# Side chains at a minibinder interface

The target is a DUF3240 domain-containing protein from Piscirickettsiaceae.

Target sequence: MNSMPIFEHCLFRLQFDSELYDNVTDALLSYPQRELTFVALPVQAHTYPLESITEQVSGYKSKTLLEVTVHCNEARAIYQHLRGLLPNAALQLQLMPLLQPDWL

Starting minibinder: SNREAYELLRRLEELVIEYAETEDPEVREEGFRVVAELAKRISSYEARILYNFVVGNMGSIHMLRAVERLMRKYSQ

All structures and binding outcomes here are computed predictions, not measurements.

## The binder helices facing target Asp26

What happens when binder alanine 66, which grazes target Asp26 from helix 4, changes to histidine?

Prediction: Binding is essentially unchanged. Histidine rests more fully against Asp26, but the added contact brings no evident benefit. The starting sequence remains the working design.

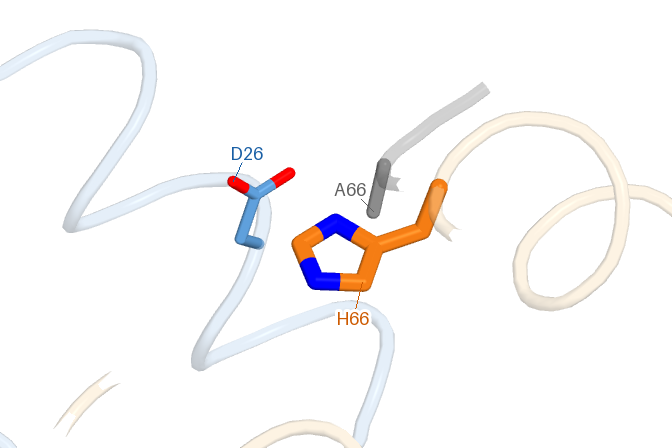
Alanine 66 to histidine beside target Asp26, with the old side chain gray, the new one orange and target residues blue. Each close-up shows one of several predicted models, with close polar atoms joined by dashes; the discussion ignores those that don't recur across predictions.

Binder Arg69, also on helix 4, forms a salt bridge with target Asp26. What does changing arginine 69 to leucine do?

Prediction: The variant underperforms in silico and is dropped. Its placement on the target is uncertain, but leucine has no charge to pair with aspartate, a likely reason for the loss.

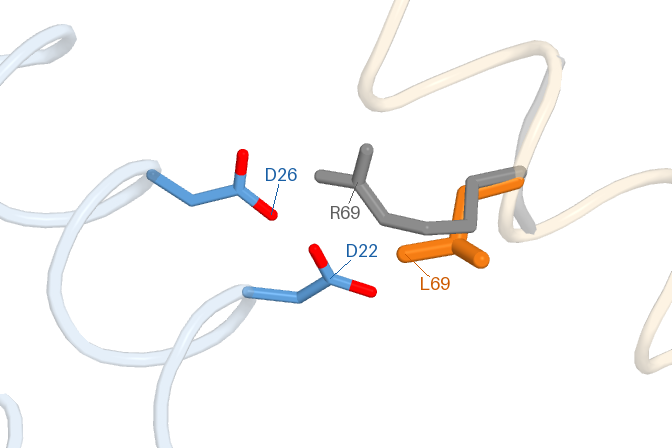
Arginine 69 to leucine, overlaid on the earlier design's pose, with target Asp22 and Asp26.

On helix 3, binder Phe53 lies against target Leu29 and Ser30. How does phenylalanine 53 to leucine fare?

Prediction: This replacement is predicted to weaken binding, so Phe53 stays. No reliable arrangement of the complex emerges. Leucine is also hydrophobic, but may cover this surface less well than a broad ring.

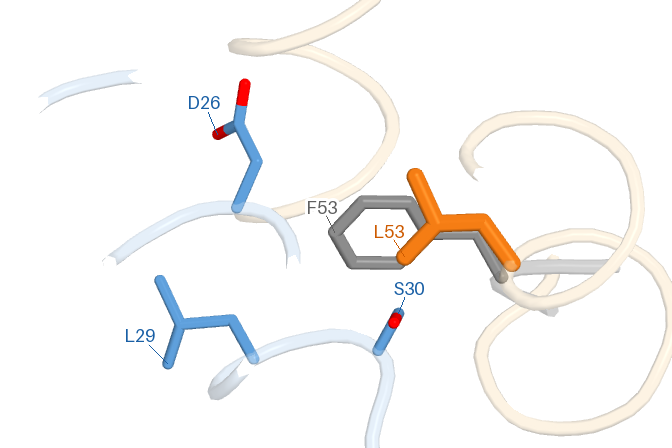
Phenylalanine 53 to leucine, with target Asp26, Leu29 and Ser30.

Binder Tyr45, on helix 3, touches target Asn23, Leu85 and Leu86 and hydrogen-bonds to the Asn23 backbone. What follows from changing tyrosine 45 to glutamine?

Prediction: The variant performs about as well as the working design and is not adopted. Its contacts cannot be assigned with confidence, though the result hints that the ring is dispensable.

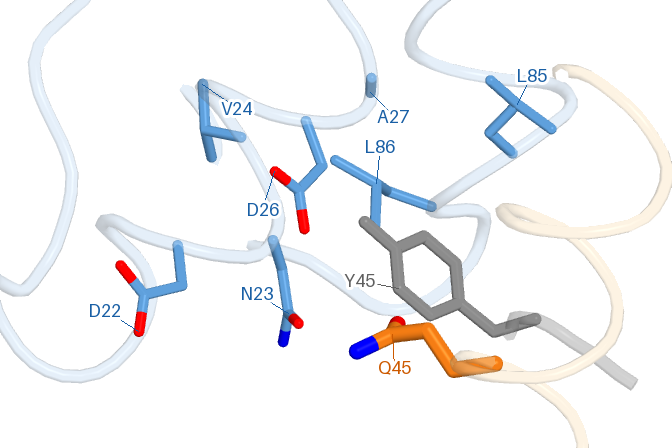
Tyrosine 45 to glutamine, with target residues including Asn23, Leu85 and Leu86.

What about tyrosine 45 to leucine, at that same site against target Asn23, Leu85 and Leu86?

Prediction: Binding is about level, and Tyr45 stays for now. Leucine touches Asn23 and Leu86 without the hydrogen bond. Binder Arg48 shifts its hydrogen bond from the target's Gly84 backbone to that of Leu85, and binder Asn52 gains one to target Ser30. Binder Ile49 trades target Ala27 and Leu85 for Asn23. These gains and losses may cancel.

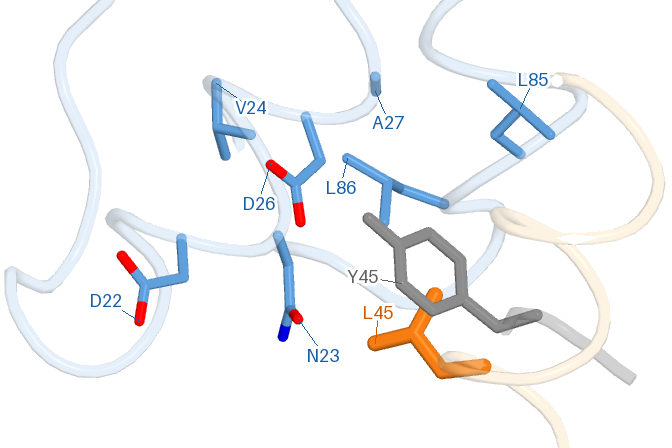
Tyrosine 45 to leucine, with target residues including Asn23, Leu85 and Leu86.

How does the binder respond to arginine 69 to valine, at the salt bridge with target Asp26?

Prediction: Valine is predicted to impair binding and is set aside. The binder's position is unresolved, but this short, neutral side chain probably shares leucine's problem of offering aspartate no partner.

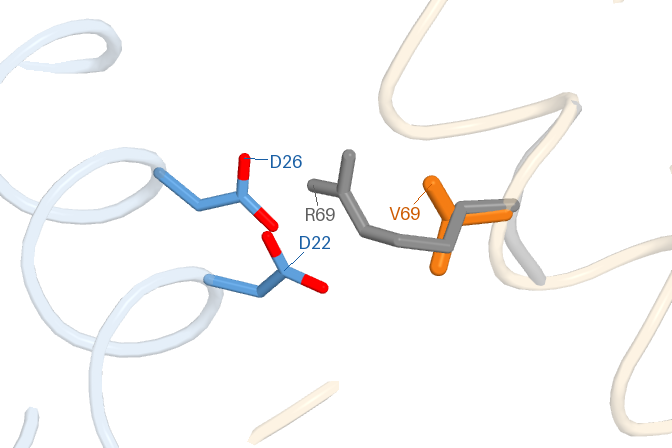
Arginine 69 to valine, superimposed on the earlier design's pose, with target Asp22 and Asp26.

Binder Ile49, on helix 3, nestles against target Asp26, Ala27 and Leu85. What is the effect of isoleucine 49 to tryptophan?

Prediction: The replacement is predicted to diminish binding, and Ile49 is retained. The model gives no dependable fit. Tryptophan may be too bulky for the space between these target residues.

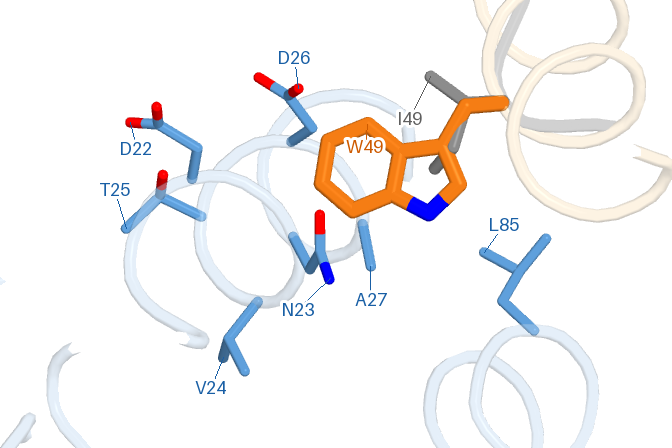
Isoleucine 49 to tryptophan, with target residues including Asp26, Ala27 and Leu85.

## Around target Ser30 and back to Asp26

Binder Asn52, on helix 3, touches only target Ser30. What happens with asparagine 52 to tyrosine?

Prediction: The variant outperforms the starting sequence in silico and becomes the working design. Tyrosine keeps the Ser30 contact and reaches target Pro32, His81 and Leu85, while binder Asn57 gains a hydrogen bond to the target's Tyr31 backbone. The ring probably helps by covering partly nonpolar surface beyond asparagine's reach.

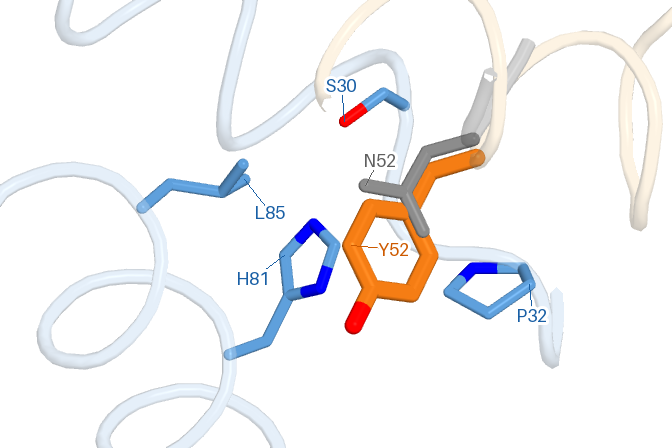
Asparagine 52 to tyrosine, with target Ser30, Pro32, His81 and Leu85.

Next door, binder Phe53 covers target Leu29 and Ser30. What does phenylalanine 53 to valine do?

Prediction: Binding is predicted to weaken sharply, so the variant is dropped. Its contacts are uncertain. Both smaller replacements lose ground, suggesting that this site needs the ring's size or flat shape.

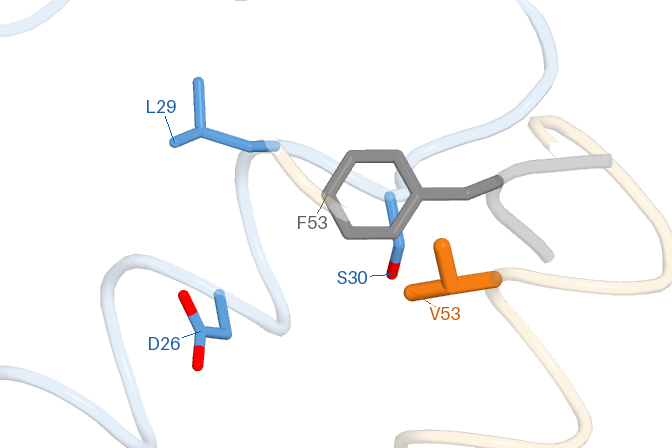
Phenylalanine 53 to valine, with target Asp26, Leu29 and Ser30.

In the working design, binder Arg69 touches target Asp22 as well as pairing with Asp26. How does arginine 69 to glutamate fare?

Prediction: It underperforms by a wide margin in silico, and Arg69 stays. No trustworthy complex is modelled, but a negative charge facing these aspartates would likely turn attraction into repulsion.

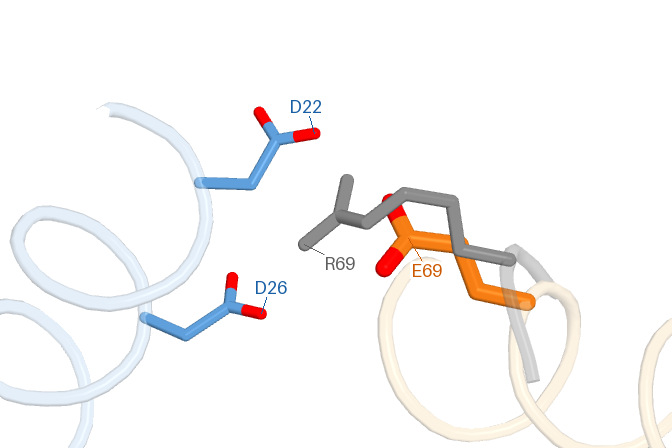
Arginine 69 to glutamate, with target Asp22 and Asp26.

Binder Asn57, in the loop after helix 3, hydrogen-bonds to the target's Tyr31 backbone. What comes of asparagine 57 to glutamine?

Prediction: This replacement is predicted to strengthen binding and joins Tyr52 in the working design. Glutamine keeps that bond, adds one to the target's Arg34 backbone and touches Ser30. Its extra methylene apparently lets the same amide group reach more of the target loop.

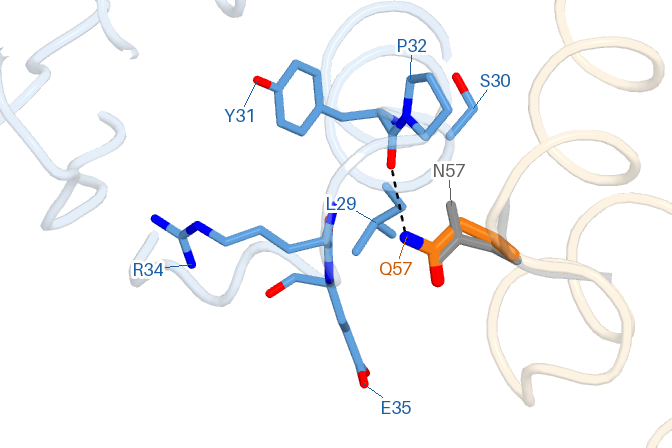
Asparagine 57 to glutamine, with target residues including Ser30, Tyr31 and Arg34.

## The patches at target Leu85 and Glu35

Binder Arg48, on helix 3, leans on target Leu85 and hydrogen-bonds to the Gly84 backbone. What follows from arginine 48 to threonine?

Prediction: Threonine is predicted to impair binding and is not kept. It still touches Leu85, but the Gly84 bond disappears, as does binder Gln57's contact with target Ser30. Threonine is probably too short to reach the Gly84 backbone.

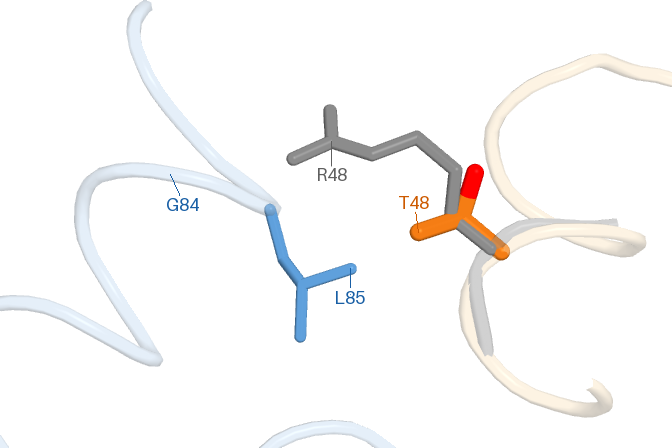
Arginine 48 to threonine, with target Gly84 and Leu85.

And arginine 48 to leucine, at the same contacts with target Gly84 and Leu85?

Prediction: This variant also underperforms in silico, leaving Arg48 in place. Leucine keeps the Leu85 contact, but its side chain cannot hydrogen-bond. Both replacements lose the Gly84 bond, which suggests that touching Leu85 is not enough.

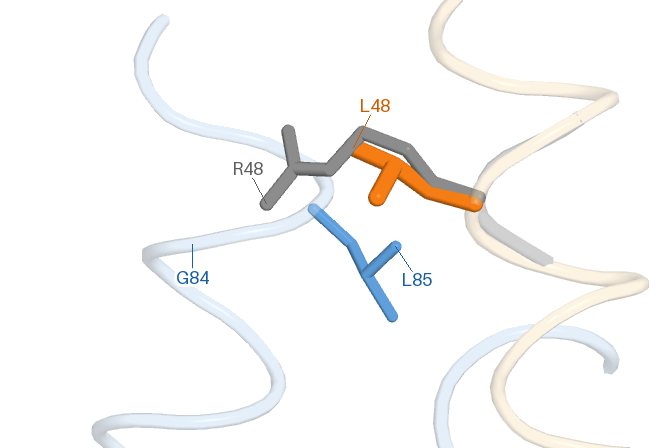
Arginine 48 to leucine, with target Gly84 and Leu85.

Binder His62, on helix 4, sits against target Leu29 and Glu35 and hydrogen-bonds to the latter. What is the effect of histidine 62 to threonine?

Prediction: Binding is predicted to diminish greatly, and His62 stays. Where the variant sits is unclear. Threonine may be too small both to cover Leu29 and to reach Glu35.

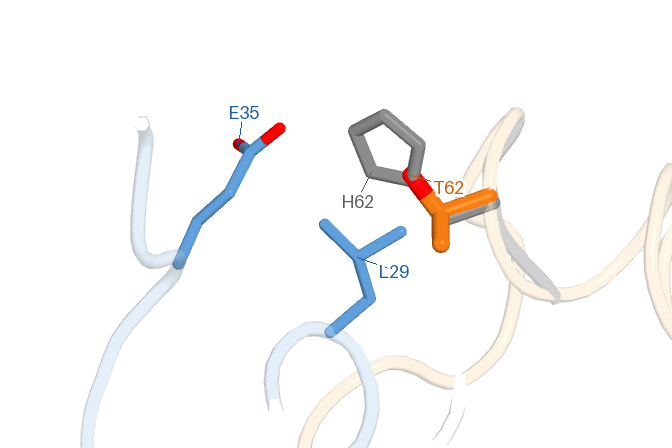
Histidine 62 to threonine, overlaid on the earlier design's pose, with target Leu29 and Glu35.

Binder Tyr45 still touches target Asn23, Leu85 and Leu86 and bonds to the Asn23 backbone. What does tyrosine 45 to threonine do?

Prediction: The replacement is predicted to boost binding, and Thr45 enters the working design. Threonine only brushes Leu85 and Leu86 and leaves Asn23, so the contacts do not explain the gain. A small side chain may let the rest of the helix settle better.

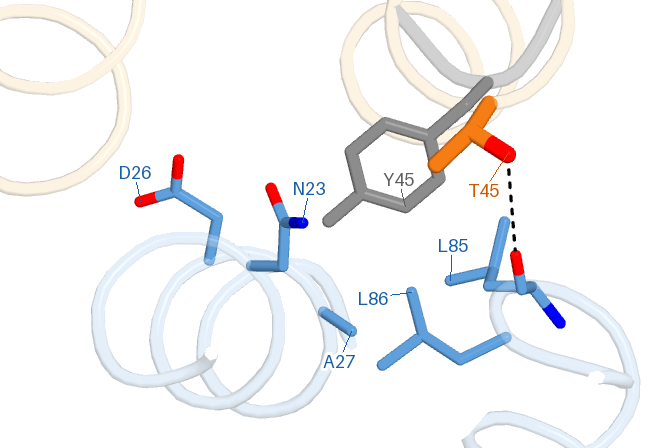
Tyrosine 45 to threonine, with target Asn23, Asp26, Ala27, Leu85 and Leu86.

With binder Thr45 just skimming target Leu85 and Leu86, how does threonine 45 to arginine fare?

Prediction: The variant substantially underperforms in silico, so Thr45 is retained. Arginine makes fuller contact with both leucines, but a long, charged side chain may be costly to hold against such nonpolar surface.

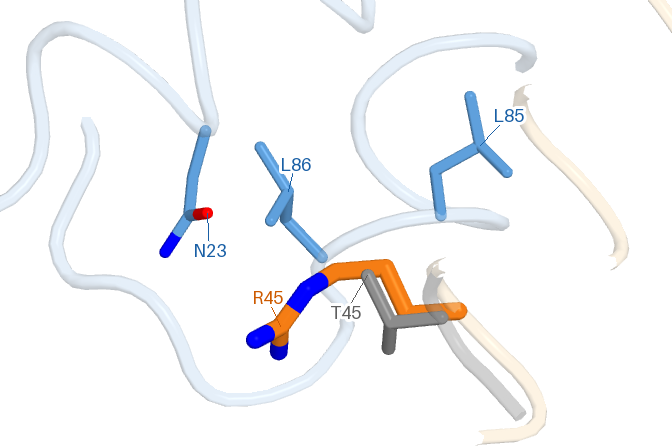
Threonine 45 to arginine, with target Asn23, Leu85 and Leu86.

Binder Ile49 now rests against target Asp26 and Leu85. What happens with isoleucine 49 to arginine?

Prediction: Arginine is predicted to impair binding severely and is discarded. No clear binding arrangement results. Although Asp26 offers an opposite charge, the site probably needs a compact hydrophobic residue, which would also explain the tryptophan result.

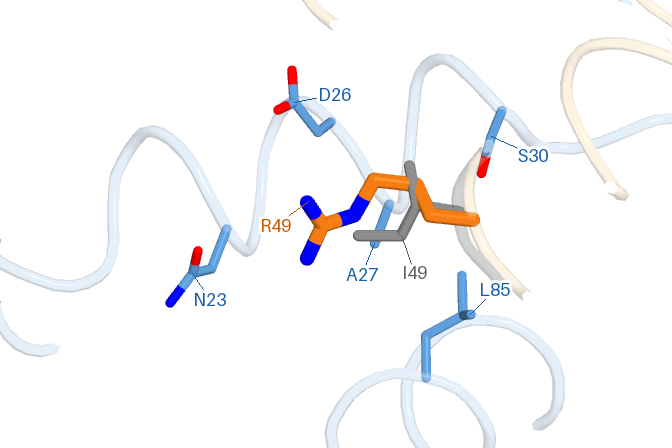
Isoleucine 49 to arginine, with target Asn23, Asp26, Ala27, Ser30 and Leu85.

## The whole interface

The best design overall carries asparagine 52 to tyrosine, asparagine 57 to glutamine and tyrosine 45 to threonine. It far outperforms the starting sequence in silico, and its interface is modelled with confidence.

Final minibinder: SNREAYELLRRLEELVIEYAETEDPEVREEGFRVVAELAKRISSTEARILYYFVVGQMGSIHMLRAVERLMRKYSQ

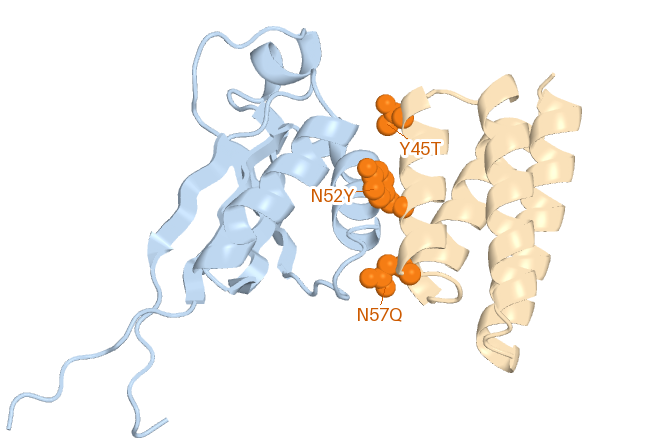
The final complex, with the target pale blue, the binder pale orange and the side chains that differ from the start as orange spheres.

On binder helix 3, the predictions favor a compact hydrophobic Ile49 against target Asp26 and Leu85, an aromatic Tyr52 spanning Ser30, Pro32, His81 and Leu85, and an aromatic Phe53 over Leu29 and Ser30. Binder Val55 also touches target Pro32, though it was never varied.

Around these, they favor polar side chains long enough to reach their partners. Binder Arg48 bonds to the target's Gly84 backbone, Gln57 to the Tyr31 and Arg34 backbone, and His62 to Glu35. Binder Arg69 supplies the positive charge for salt bridges with both target Asp22 and Asp26 in the final model.

Extra contact alone is no guide: small threonine does best at binder position 45, and histidine adds nothing evident at 66. The predictions argue against arginine at 45, bulk or positive charge at 49, smaller aliphatic residues at 53, shorter side chains at 48 and 62, and nonpolar or acidic residues at 69.